# Mutations in a nanobody directed at TusB/DsrH

The target is the sulfur relay protein TusB/DsrH from Acinetobacter.

Target sequence: MSNSTLFLIQGDYSKAASLLTQLQQMATPQDQIVLMAESILLYAEPALESYTLYILKADTDVLPEVKSLPLNIIDYSEFSNLLLQHTRCISLK

Starting nanobody, numbered sequentially along the chain: QLQLVESGGGLVQAGGSMRLSCAASRNIDDYAVGWHRQAPGKQRELVAKILAEYGAYADSVKGRFTISRDNTKNTVYLQMNSLKVEDTAVYYCAADGGFDRGTYWGQGTQVTVSS

Predicted complex (target, then binder):
């Protein structure tokens, strides 16, 4: 079990400021983040620089350029393992 | 505080099916909810977890167990199919995370699988 929290960021891009604010209020440096759907557009936000970021492969069609970047692109099986490995998991929408 | 109550346990023959329910006293949409089990003399182990619409499963139950939630009823379910004697255990639900960062456990429900 990991002491870190796994955050799922699932909100529309129009909610980016509020989602990042919520994340900053709750997260610590060792926490890990999965960006989903439209939220993958946040991949380069300065507020996220200090965290380990994951992007679901199924969502990369929204921004195909991420496939050529040094980012952690994971499939559903790998995502399921992250859920099992983290005691605390939080979904932000 | 958050209260969790498990139900649906009992005696079932091997190969049978059973559905467990975990009813929460308030909204748990922002929590991860897991089903754990503890057999006599063994450590408690996580068997399934759900967050939002995503379920994940331990290898020992994959393909046989399904976790689901009904947020209108503040309830999480564990459908257990193709039950084996080794599935015999007390099953606990736990909610972890949320905005209060709390961890909450139910009191457990016994599942006994007879051969």
């Amino acid at each position: 079990m990991s002491n870190s929290t796994l955050f799922l960021i699932q909100g529309d891009y129009s909610k980016a400021a509020s989602l990042l604010t919520q994340l900053q209020q709750m997260a610590t440096p060792q926490d890990q983040i999965v960006l989903m759907a439209e939220s993958i557009l946040l991949y380069a936000e300065p507020a996220l620089e200090s965290y380990t970021l994951y992007i679901l492969k199924a969502d990369t069609d929204v921004l195909p350029e991420v496939k050529s970047l040094p980012l952690n692109i994971i499939d559903y099986s790998e995502f399921s393992n992250l859920l099992l490995q983290h005691t605390r998991c939080i979904s932000l929408k | 505080q958050l209260q969790l109550v498990e139900s649906g346990g009992g005696l079932v023959q091997a190969g049978g099916s059973m559905r467990l329910s975990c009813a929460a006293s308030r909204n748990i949409d922002d929590y991860a909810v897991g089903w754990h089990r503890q057999a006599p003399g063994k450590q408690r182990e996580l068997v399934a977890k759900i967050l939002a619409e995503y379920g994940a499963y331990a290898d020992s139950v994959k393909g046989r167990f399904t976790i689901s939630r009904d947020n209108t009823k503040n309830t999480v379910y564990l459908q257990m199919n193709s039950l084996k004697v080794e599935d015999t255990a007390v099953y606990y639900c736990a909610a972890d995370g949320g905005f209060d960062r709390g961890t909450y456990w139910g009191q457990g429900t016994q599942v006994t699988v007879s051969s």

All structures and mutation effects described here come from computational prediction, and none is measured.

## Lys49Thr, Ala58Ile and Gly98Tyr

Predicted binding after Lys49Thr, Ala58Ile and Gly98Tyr is weaker. In the binder's CDR2, Lys49 hydrogen-bonds to the backbone of target Leu83 and His86, whereas the shorter threonine only rests against Leu83. Position 58 stays peripheral. In CDR3, Tyr98 gains contact with target Met26, Arg88 and Ile90 and bonds to the Met26 backbone, while binder Arg101 loses its own bond there. The new packing may not repay the lost bonds, and the starting design remains the parent sequence.

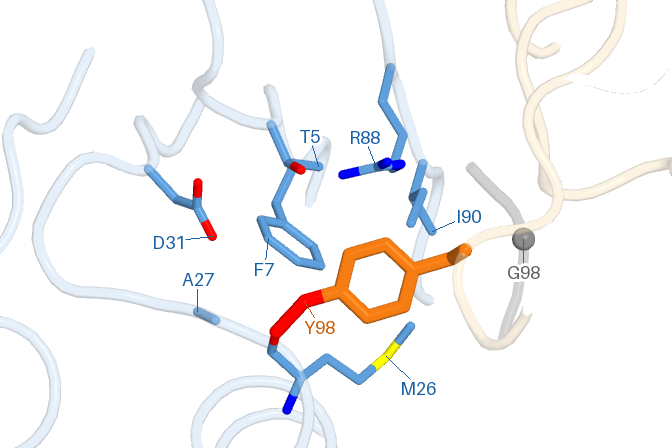
Gly98Tyr, with the old binder laid onto the new pose, showing the old residue in gray, the new in orange, and target residues including Met26, Arg88 and Ile90 in blue. Here and below, any dashes link polar atoms that lie close in one sampled model; the description keeps to bonds found in a majority of the models.

## Asp30Glu and Ala32Tyr

If the binder undergoes Asp30Glu and Ala32Tyr, its complex with the target is predicted to form far less readily. In the parent's CDR1, Asp30 only grazes target Cys89 and Ile90, while Ala32 sits directly against Cys89. A tyrosine ring may not fit in place of that methyl group, but the candidate has no reliable bound structure in which to check this. Neither mutation is kept.

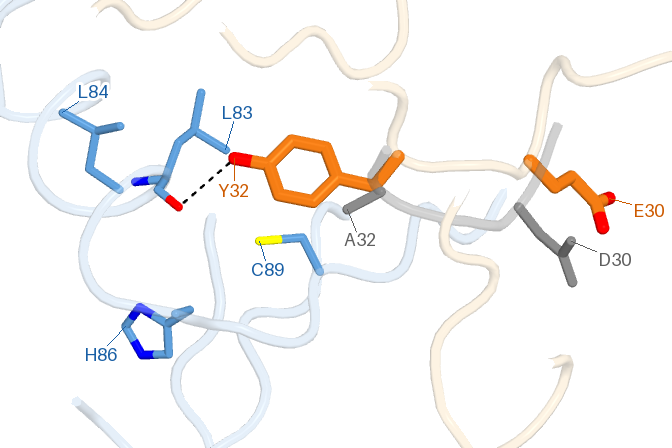
Ala32Tyr and Asp30Glu with target Leu83, Leu84, His86 and Cys89.

## Leu51Lys, Ala56Leu and Gly98Glu

The computed consequence of Leu51Lys, Ala56Leu and Gly98Glu is greatly weakened binding. Leu51 in CDR2 ordinarily lies among target Leu8, Leu83, Cys89, Ile90 and Ser91, and binder Ala56 meets target Ser80, Leu83 and Leu84. Burying a charge at the first site or crowding the second could be costly, as could restricting the CDR3 backbone at Gly98. The candidate cannot be placed with confidence, and the parent sequence stands.

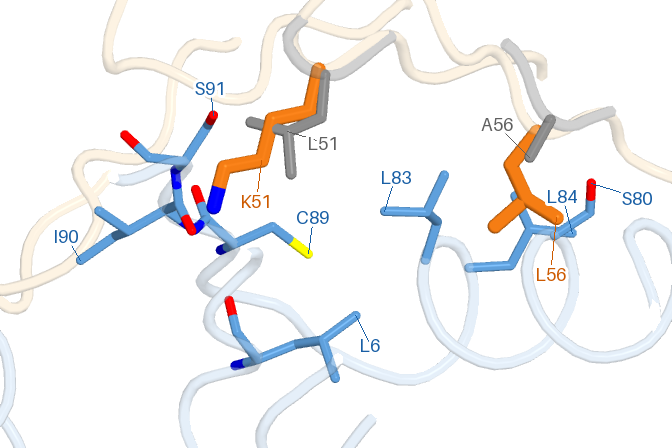
Leu51Lys and Ala56Leu, laid onto the parent's pose, with target residues including Ser80, Leu83, Leu84 and Cys89.

## Asp30Asn and Tyr54Phe

The Asp30Asn, Tyr54Phe form of the binder is predicted to grip the target more tightly. Unlike the aspartate, Asn30 bonds to the backbone of target Ser91 through both its main chain and its side chain. Binder Ala32 gains a main-chain bond with target Cys89, so CDR1 now pairs with a target strand. Phe54 in CDR2 keeps the tyrosine's contacts with target Leu8, Met36, Tyr76 and Phe79, suggesting that this hydrophobic patch needs no hydroxyl. Neither mutation can be credited alone, and both enter the parent sequence.

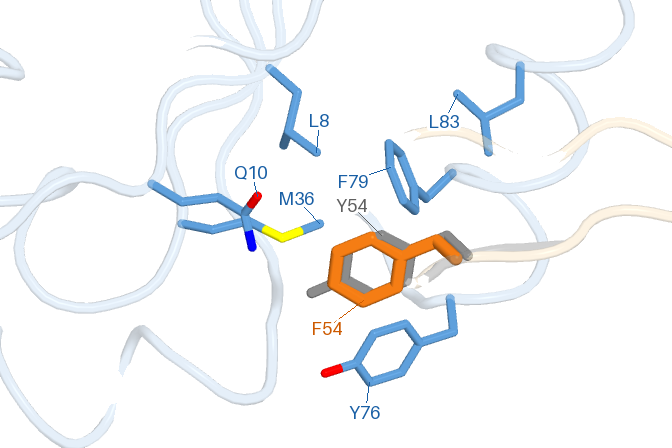
Tyr54Phe with target residues including Leu8, Met36, Tyr76 and Phe79.

## Leu51Trp and Phe54Leu

Leu51Trp and Phe54Leu are evaluated together for their effect on binding, and the prediction is strongly unfavorable. The parent's Leu51 and Phe54 occupy adjoining hydrophobic sites that share target Leu8. Both replacements are also hydrophobic, so shape is the likelier problem: tryptophan may overfill one site while leucine underfills the other. No dependable pose emerges, and the candidate is dropped.

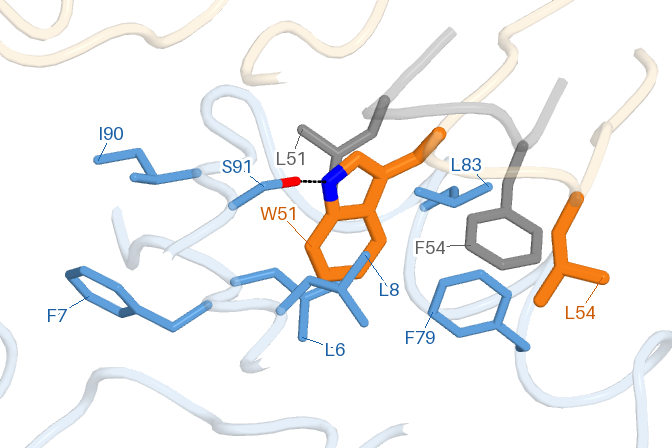
Leu51Trp and Phe54Leu with target residues including Leu8, Phe79, Leu83 and Ile90.

## Tyr31Asn

Tyr31Asn appears beneficial to predicted binding. This CDR1 residue only skims target Cys89 before and after, so its own contacts do not explain the gain. Elsewhere, binder Asn30 settles against target Ser91, binder Asp96 shifts from target Thr87 to Arg88, and the backbone of binder Gly98 bonds to that arginine. Binder Arg101 loses its bond to target Met26. Removing the ring may let CDR1 and CDR3 seat better along the strand. The mutation is carried forward.

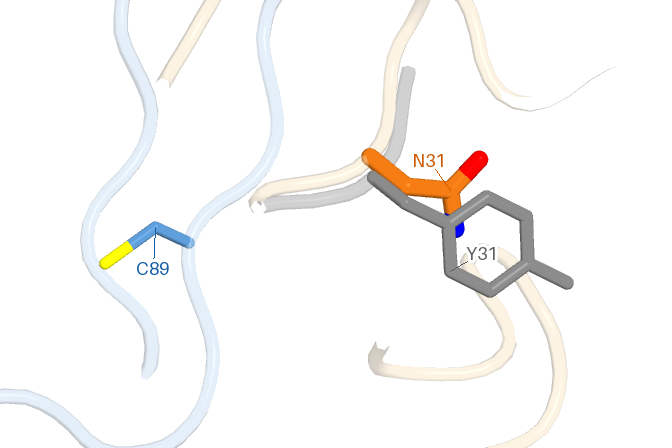
Tyr31Asn beside target Cys89.

## Ala56Leu

Modelled binding after Ala56Leu is much weaker. Leucine meets the same helical target residues as alanine, namely Ser80, Leu83 and Leu84. Binder Lys49 loses its packing against target Leu83, although binder Arg101 gains a bond to target Thr5. The extra bulk finds no new partner and probably disturbs the close fit of CDR2 against the helix. The parent sequence keeps Ala56.

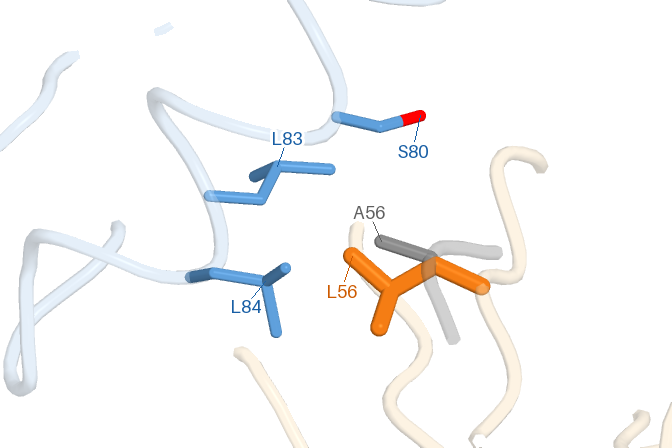
Ala56Leu with target Ser80, Leu83 and Leu84.

## Ala56Ser

With Ala56Ser, the complex is expected to form less readily. Serine preserves the alanine's contacts and adds hydrogen bonds to the backbone and side chain of target Ser80, while binder Arg101 again reaches target Thr5. These bonds may not offset the cost of removing water from a hydroxyl next to target Leu83 and Leu84. Together with the leucine result, this suggests a site suited to a residue both small and nonpolar. Alanine stays.

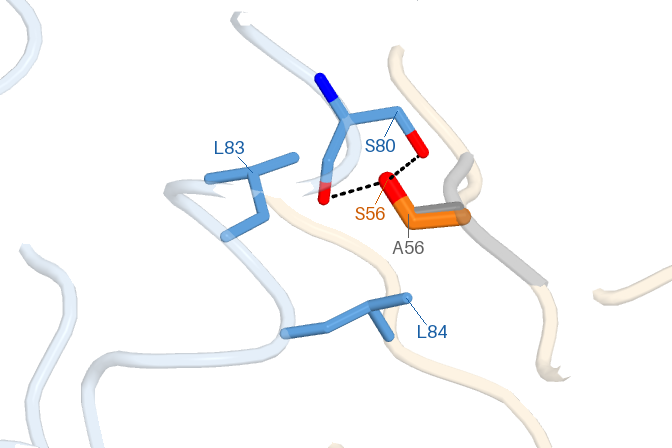
Ala56Ser with target Ser80, Leu83 and Leu84.

## Leu51Phe and Asp96Gln

The predicted consequence of Leu51Phe and Asp96Gln is sharply weakened binding. Phe51 keeps the leucine's partners. In CDR3, Gln96 touches target Thr87, giving up the aspartate's contact with target Arg88 and its bond to the Cys89 backbone. Binder Asn30 and Ala32 also lose their main-chain bonds with target Ser91 and Cys89. Either larger residue could be displacing CDR1 from the strand, and both are discarded.

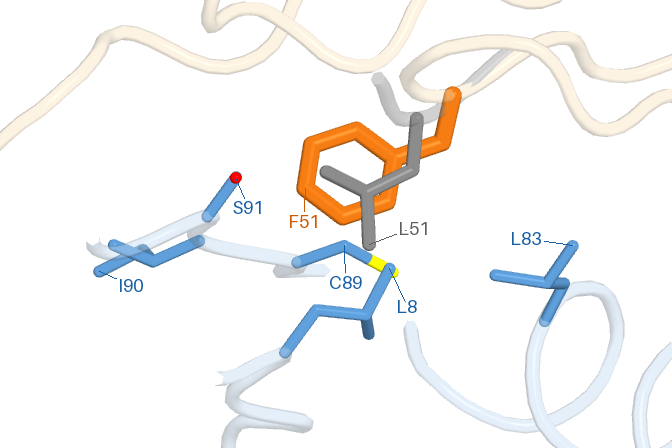
Leu51Phe with target Leu8, Leu83, Cys89, Ile90 and Ser91.

## Gly98Ala

The Gly98Ala form of the binder is predicted to hold the target about as tightly as the parent. Position 98 bonds to target Arg88 through its backbone, which alanine does as well. Binder Gly97 gains a similar bond, while binder Asn30 loses its packing against target Ser91. The methyl group seems tolerated without a net benefit, and the parent sequence is unchanged.

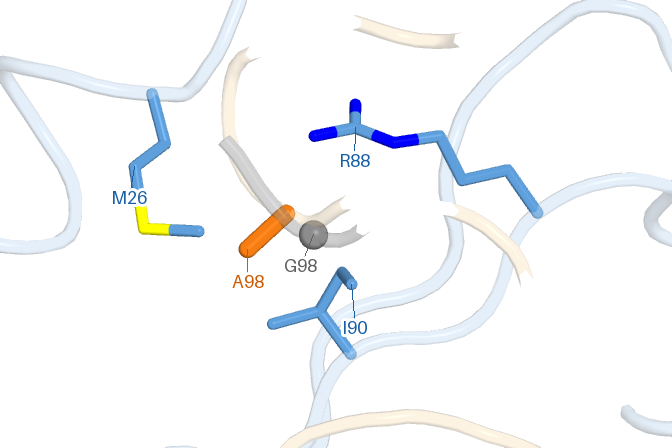
Gly98Ala with target Met26, Arg88 and Ile90.

## Ala32Gly, Gly98Ala and Phe99Ser

Ala32Gly, Gly98Ala and Phe99Ser are assessed jointly, and the computed effect on binding is favorable. Gly32 gives up packing against target Cys89 but keeps the main-chain bond. Ser99 loses the phenylalanine's contact with target Met26 and finds no lasting partner. The backbones of binder Gly97 and Asp100 now join position 98 in bonding to target Arg88, and binder Lys49 moves from target Leu83 and His86 to Cys89.

CDR3 may gain more by closing around the arginine than it loses in hydrophobic contact. Gly98Ala is neutral alone, so the gain presumably needs at least one of the other mutations. All three enter the parent sequence.

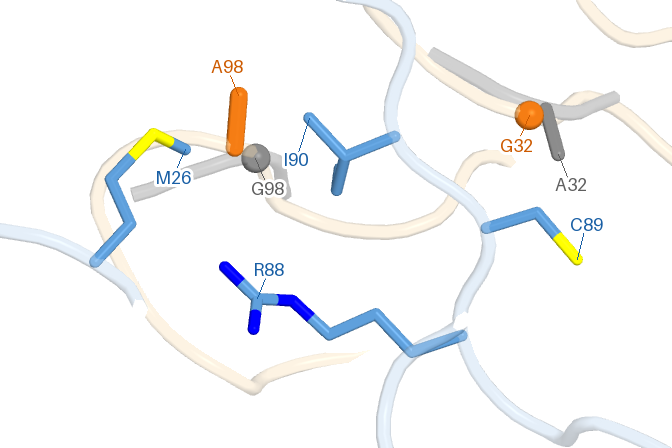
Gly98Ala and Ala32Gly with target Met26, Arg88, Cys89 and Ile90.

## Glu53Asn, Ala56Leu and Arg101His

The combination of Glu53Asn, Ala56Leu and Arg101His appears highly detrimental to modelled binding. Position 53 in CDR2 remains marginal. His101 replaces a close approach of like charges with a hydrogen bond to target Arg88, but forfeits the arginine's bonds to target Asn3 and Thr5. Leu56 lacks the alanine's contact with target Ser80, and the binder's framework Leu46 leaves target Leu84. Ala56Leu, damaging alone in an earlier parent, could account for the loss. The candidate is rejected.

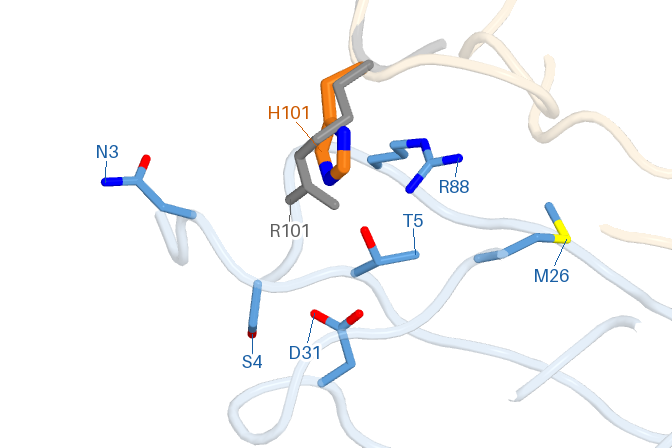
Arg101His with target residues including Asn3, Thr5, Met26 and Arg88.

## Leu51Val, Asp96Leu and Asp100Phe

Predicted binding after Leu51Val, Asp96Leu and Asp100Phe is far weaker. The shorter Val51 no longer reaches target Ile90 and Ser91. Leu96 lies against target Arg88 and Ile90 but lacks the bond to Cys89, and Phe100 loses the backbone bond to target Arg88. Binder Phe54 also parts from target Tyr76, although binder Lys49 regains its bonds to target Leu83 and His86. Poorer packing and lost CDR3 bonds may both contribute. The parent sequence is retained.

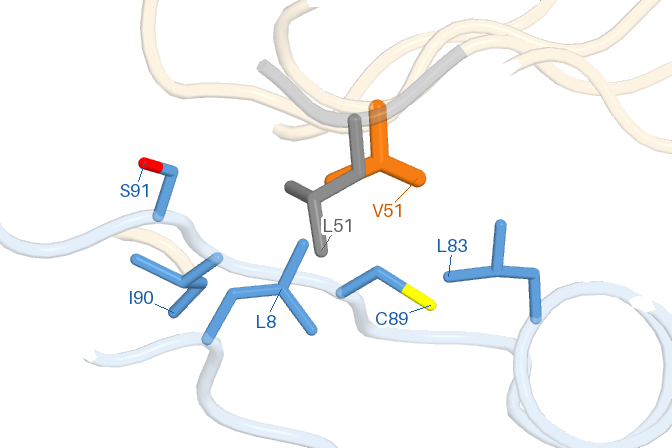
Leu51Val with target Leu8, Leu83, Cys89, Ile90 and Ser91.

## Leu51Asn

If the binder undergoes Leu51Asn, the complex is predicted to form much less readily. Asparagine still touches target Leu8 and Cys89 but loses Leu83, Ile90 and Ser91. This candidate isolates position 51, and its amide is not far from leucine in size, which suggests that the site depends on well-fitted nonpolar surface. Leucine remains.

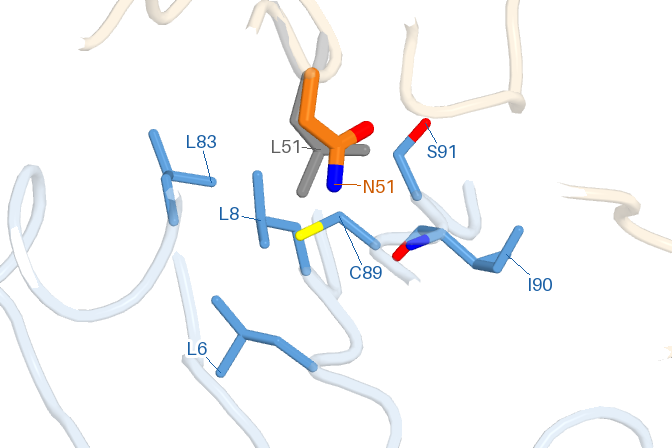
Leu51Asn with target Leu6, Leu8, Leu83, Cys89, Ile90 and Ser91.

## Asn30Asp, Phe54Tyr and Gly97Thr

The expected consequence of Asn30Asp, Phe54Tyr and Gly97Thr is roughly preserved binding. Asp30 keeps only the main-chain bond with target Ser91, and Tyr54 covers the same patch as phenylalanine. Binder positions 97, 98 and 100 lose their backbone bonds to target Arg88. Binder Arg101 gains one while releasing target Thr5, and binder Ala98 now meets target Met26 and Ile90. These exchanges may balance, and the original residues at 30 and 54 seem acceptable in this background. None of the mutations is adopted.

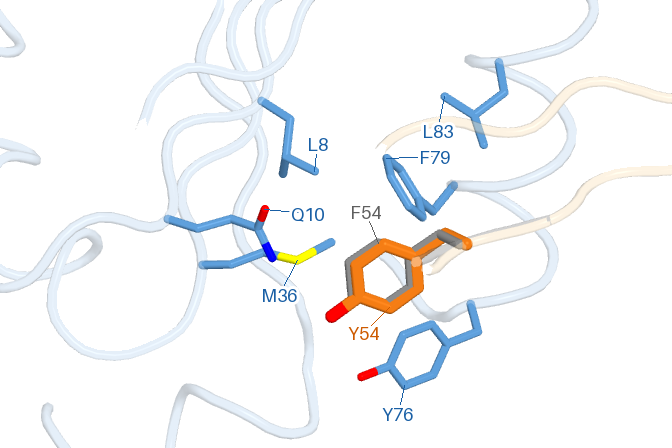
Phe54Tyr with target residues including Leu8, Met36, Tyr76 and Phe79.

## Asn30Pro, Leu51Tyr and Tyr57Leu

Asn30Pro, Leu51Tyr and Tyr57Leu are evaluated as a set, and the predicted effect on binding is very unfavorable. Proline lacks a backbone amide hydrogen and could disrupt the pairing of binder position 30 with target Ser91. Tyrosine puts a large ring and a hydroxyl into the hydrophobic site of Leu51, whereas the parent's Tyr57 only brushes target Leu84. Without a trustworthy pose the cause stays unresolved, and the parent sequence stands.

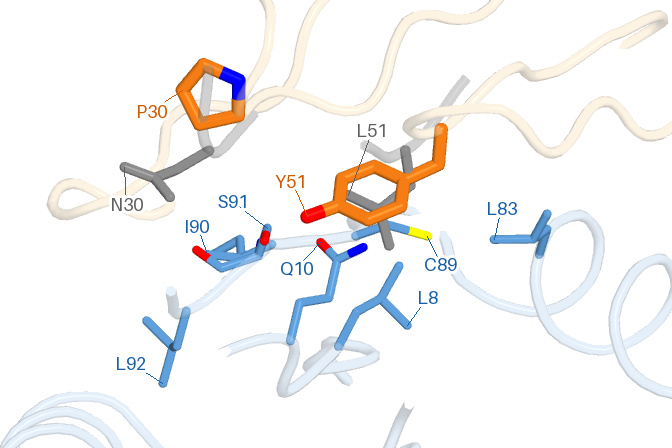
Leu51Tyr and Asn30Pro with target residues including Leu8, Leu83, Cys89 and Ser91.

## Asn31Leu, Lys49Leu and Asp96Trp

Asn31Leu, Lys49Leu and Asp96Trp together appear severely detrimental to computed binding. Leu31 makes no persistent contact, and position 49 trades target Cys89 for Leu83. Trp96 leans on target Cys89 but loses the aspartate's bond to that backbone and its contact with target Arg88. Binder Asn30 packing and the bonds from binder Asp100 and Arg101 to target Arg88 and Asn3 also go. Bulky hydrophobic residues probably disrupt this polar network, and the candidate is set aside.

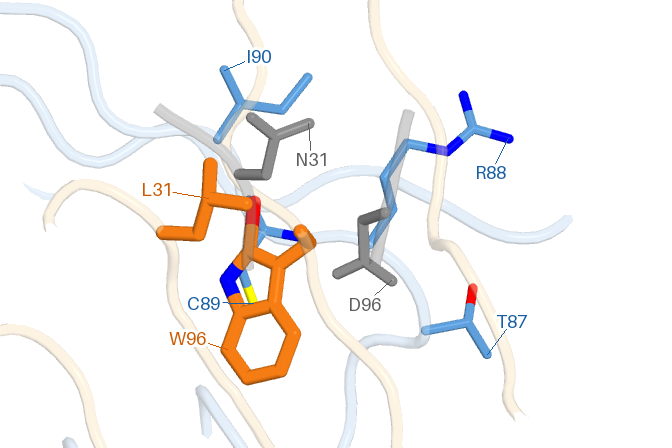
Asp96Trp and Asn31Leu with target Thr87, Arg88, Cys89 and Ile90.

## Tyr57Ala

Predicted binding after Tyr57Ala is about the same. Either residue at this CDR2 position makes only glancing contact with target Leu84. Target Leu83 gains contact with binder Lys49 and loses it with binder Ala56. The ring seems to contribute little to the interface, and the parent sequence is left as it is.

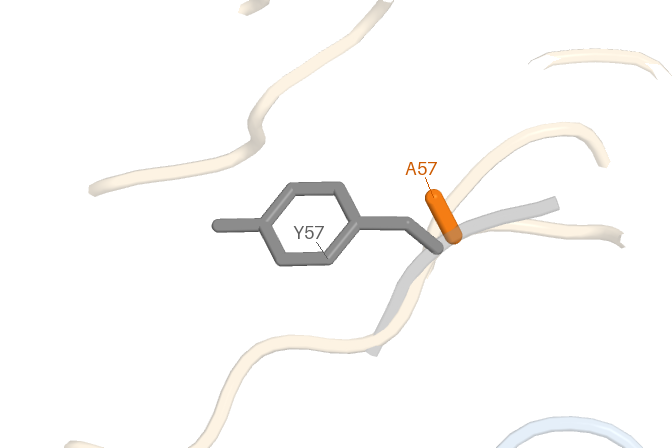
Tyr57Ala, with no target residue near enough to be drawn.

## The resulting design and the target's preferences

The best design carries Asp30Asn, Tyr31Asn, Ala32Gly, Tyr54Phe, Gly98Ala and Phe99Ser. It is predicted to bind far better than the starting nanobody, with a confidently modelled interface.

Final sequence: QLQLVESGGGLVQAGGSMRLSCAASRNIDNNGVGWHRQAPGKQRELVAKILAEFGAYADSVKGRFTISRDNTKNTVYLQMNSLKVEDTAVYYCAADGASDRGTYWGQGTQVTVSS

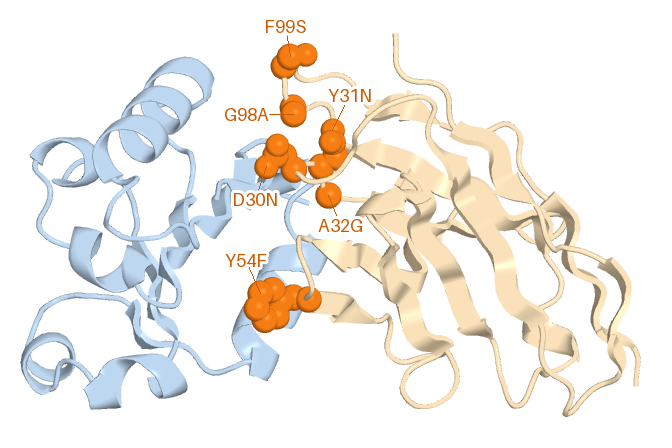
The whole final complex, with the target in pale blue, the binder in pale orange and side chains that differ from the start as orange spheres.

The predictions favor a closely fitted hydrophobic CDR2. Leu51 sits between target Leu8, Leu83 and the strand from Cys89 to Ser91. Every candidate that replaces it fares far worse, although only asparagine is tested alone. Position 54 suits an aromatic ring, phenylalanine or tyrosine, against target Leu8, Met36, Tyr76 and Phe79. Position 56 suits alanine against the target helix, where the binder's framework Leu46 also covers target Leu84.

Along the target strand, the predictions favor compact residues that allow backbone hydrogen bonding. Binder Asn30 and Gly32 pair with target Ser91 and Cys89, and asparagine is preferred to tyrosine between them. Binder Asp96 bonds to the target Cys89 backbone, the CDR3 main chain at 97, 98 and 100 engages target Arg88, and binder Arg101 reaches target Asn3 and Thr5. Rings at binder positions 57 and 99 appear dispensable.

The predictions argue against polar or differently sized residues at 51 and against bulk or a hydroxyl at 56. On the less direct evidence of combined mutations, they also disfavor a large residue at 32 and the replacement of Asp96.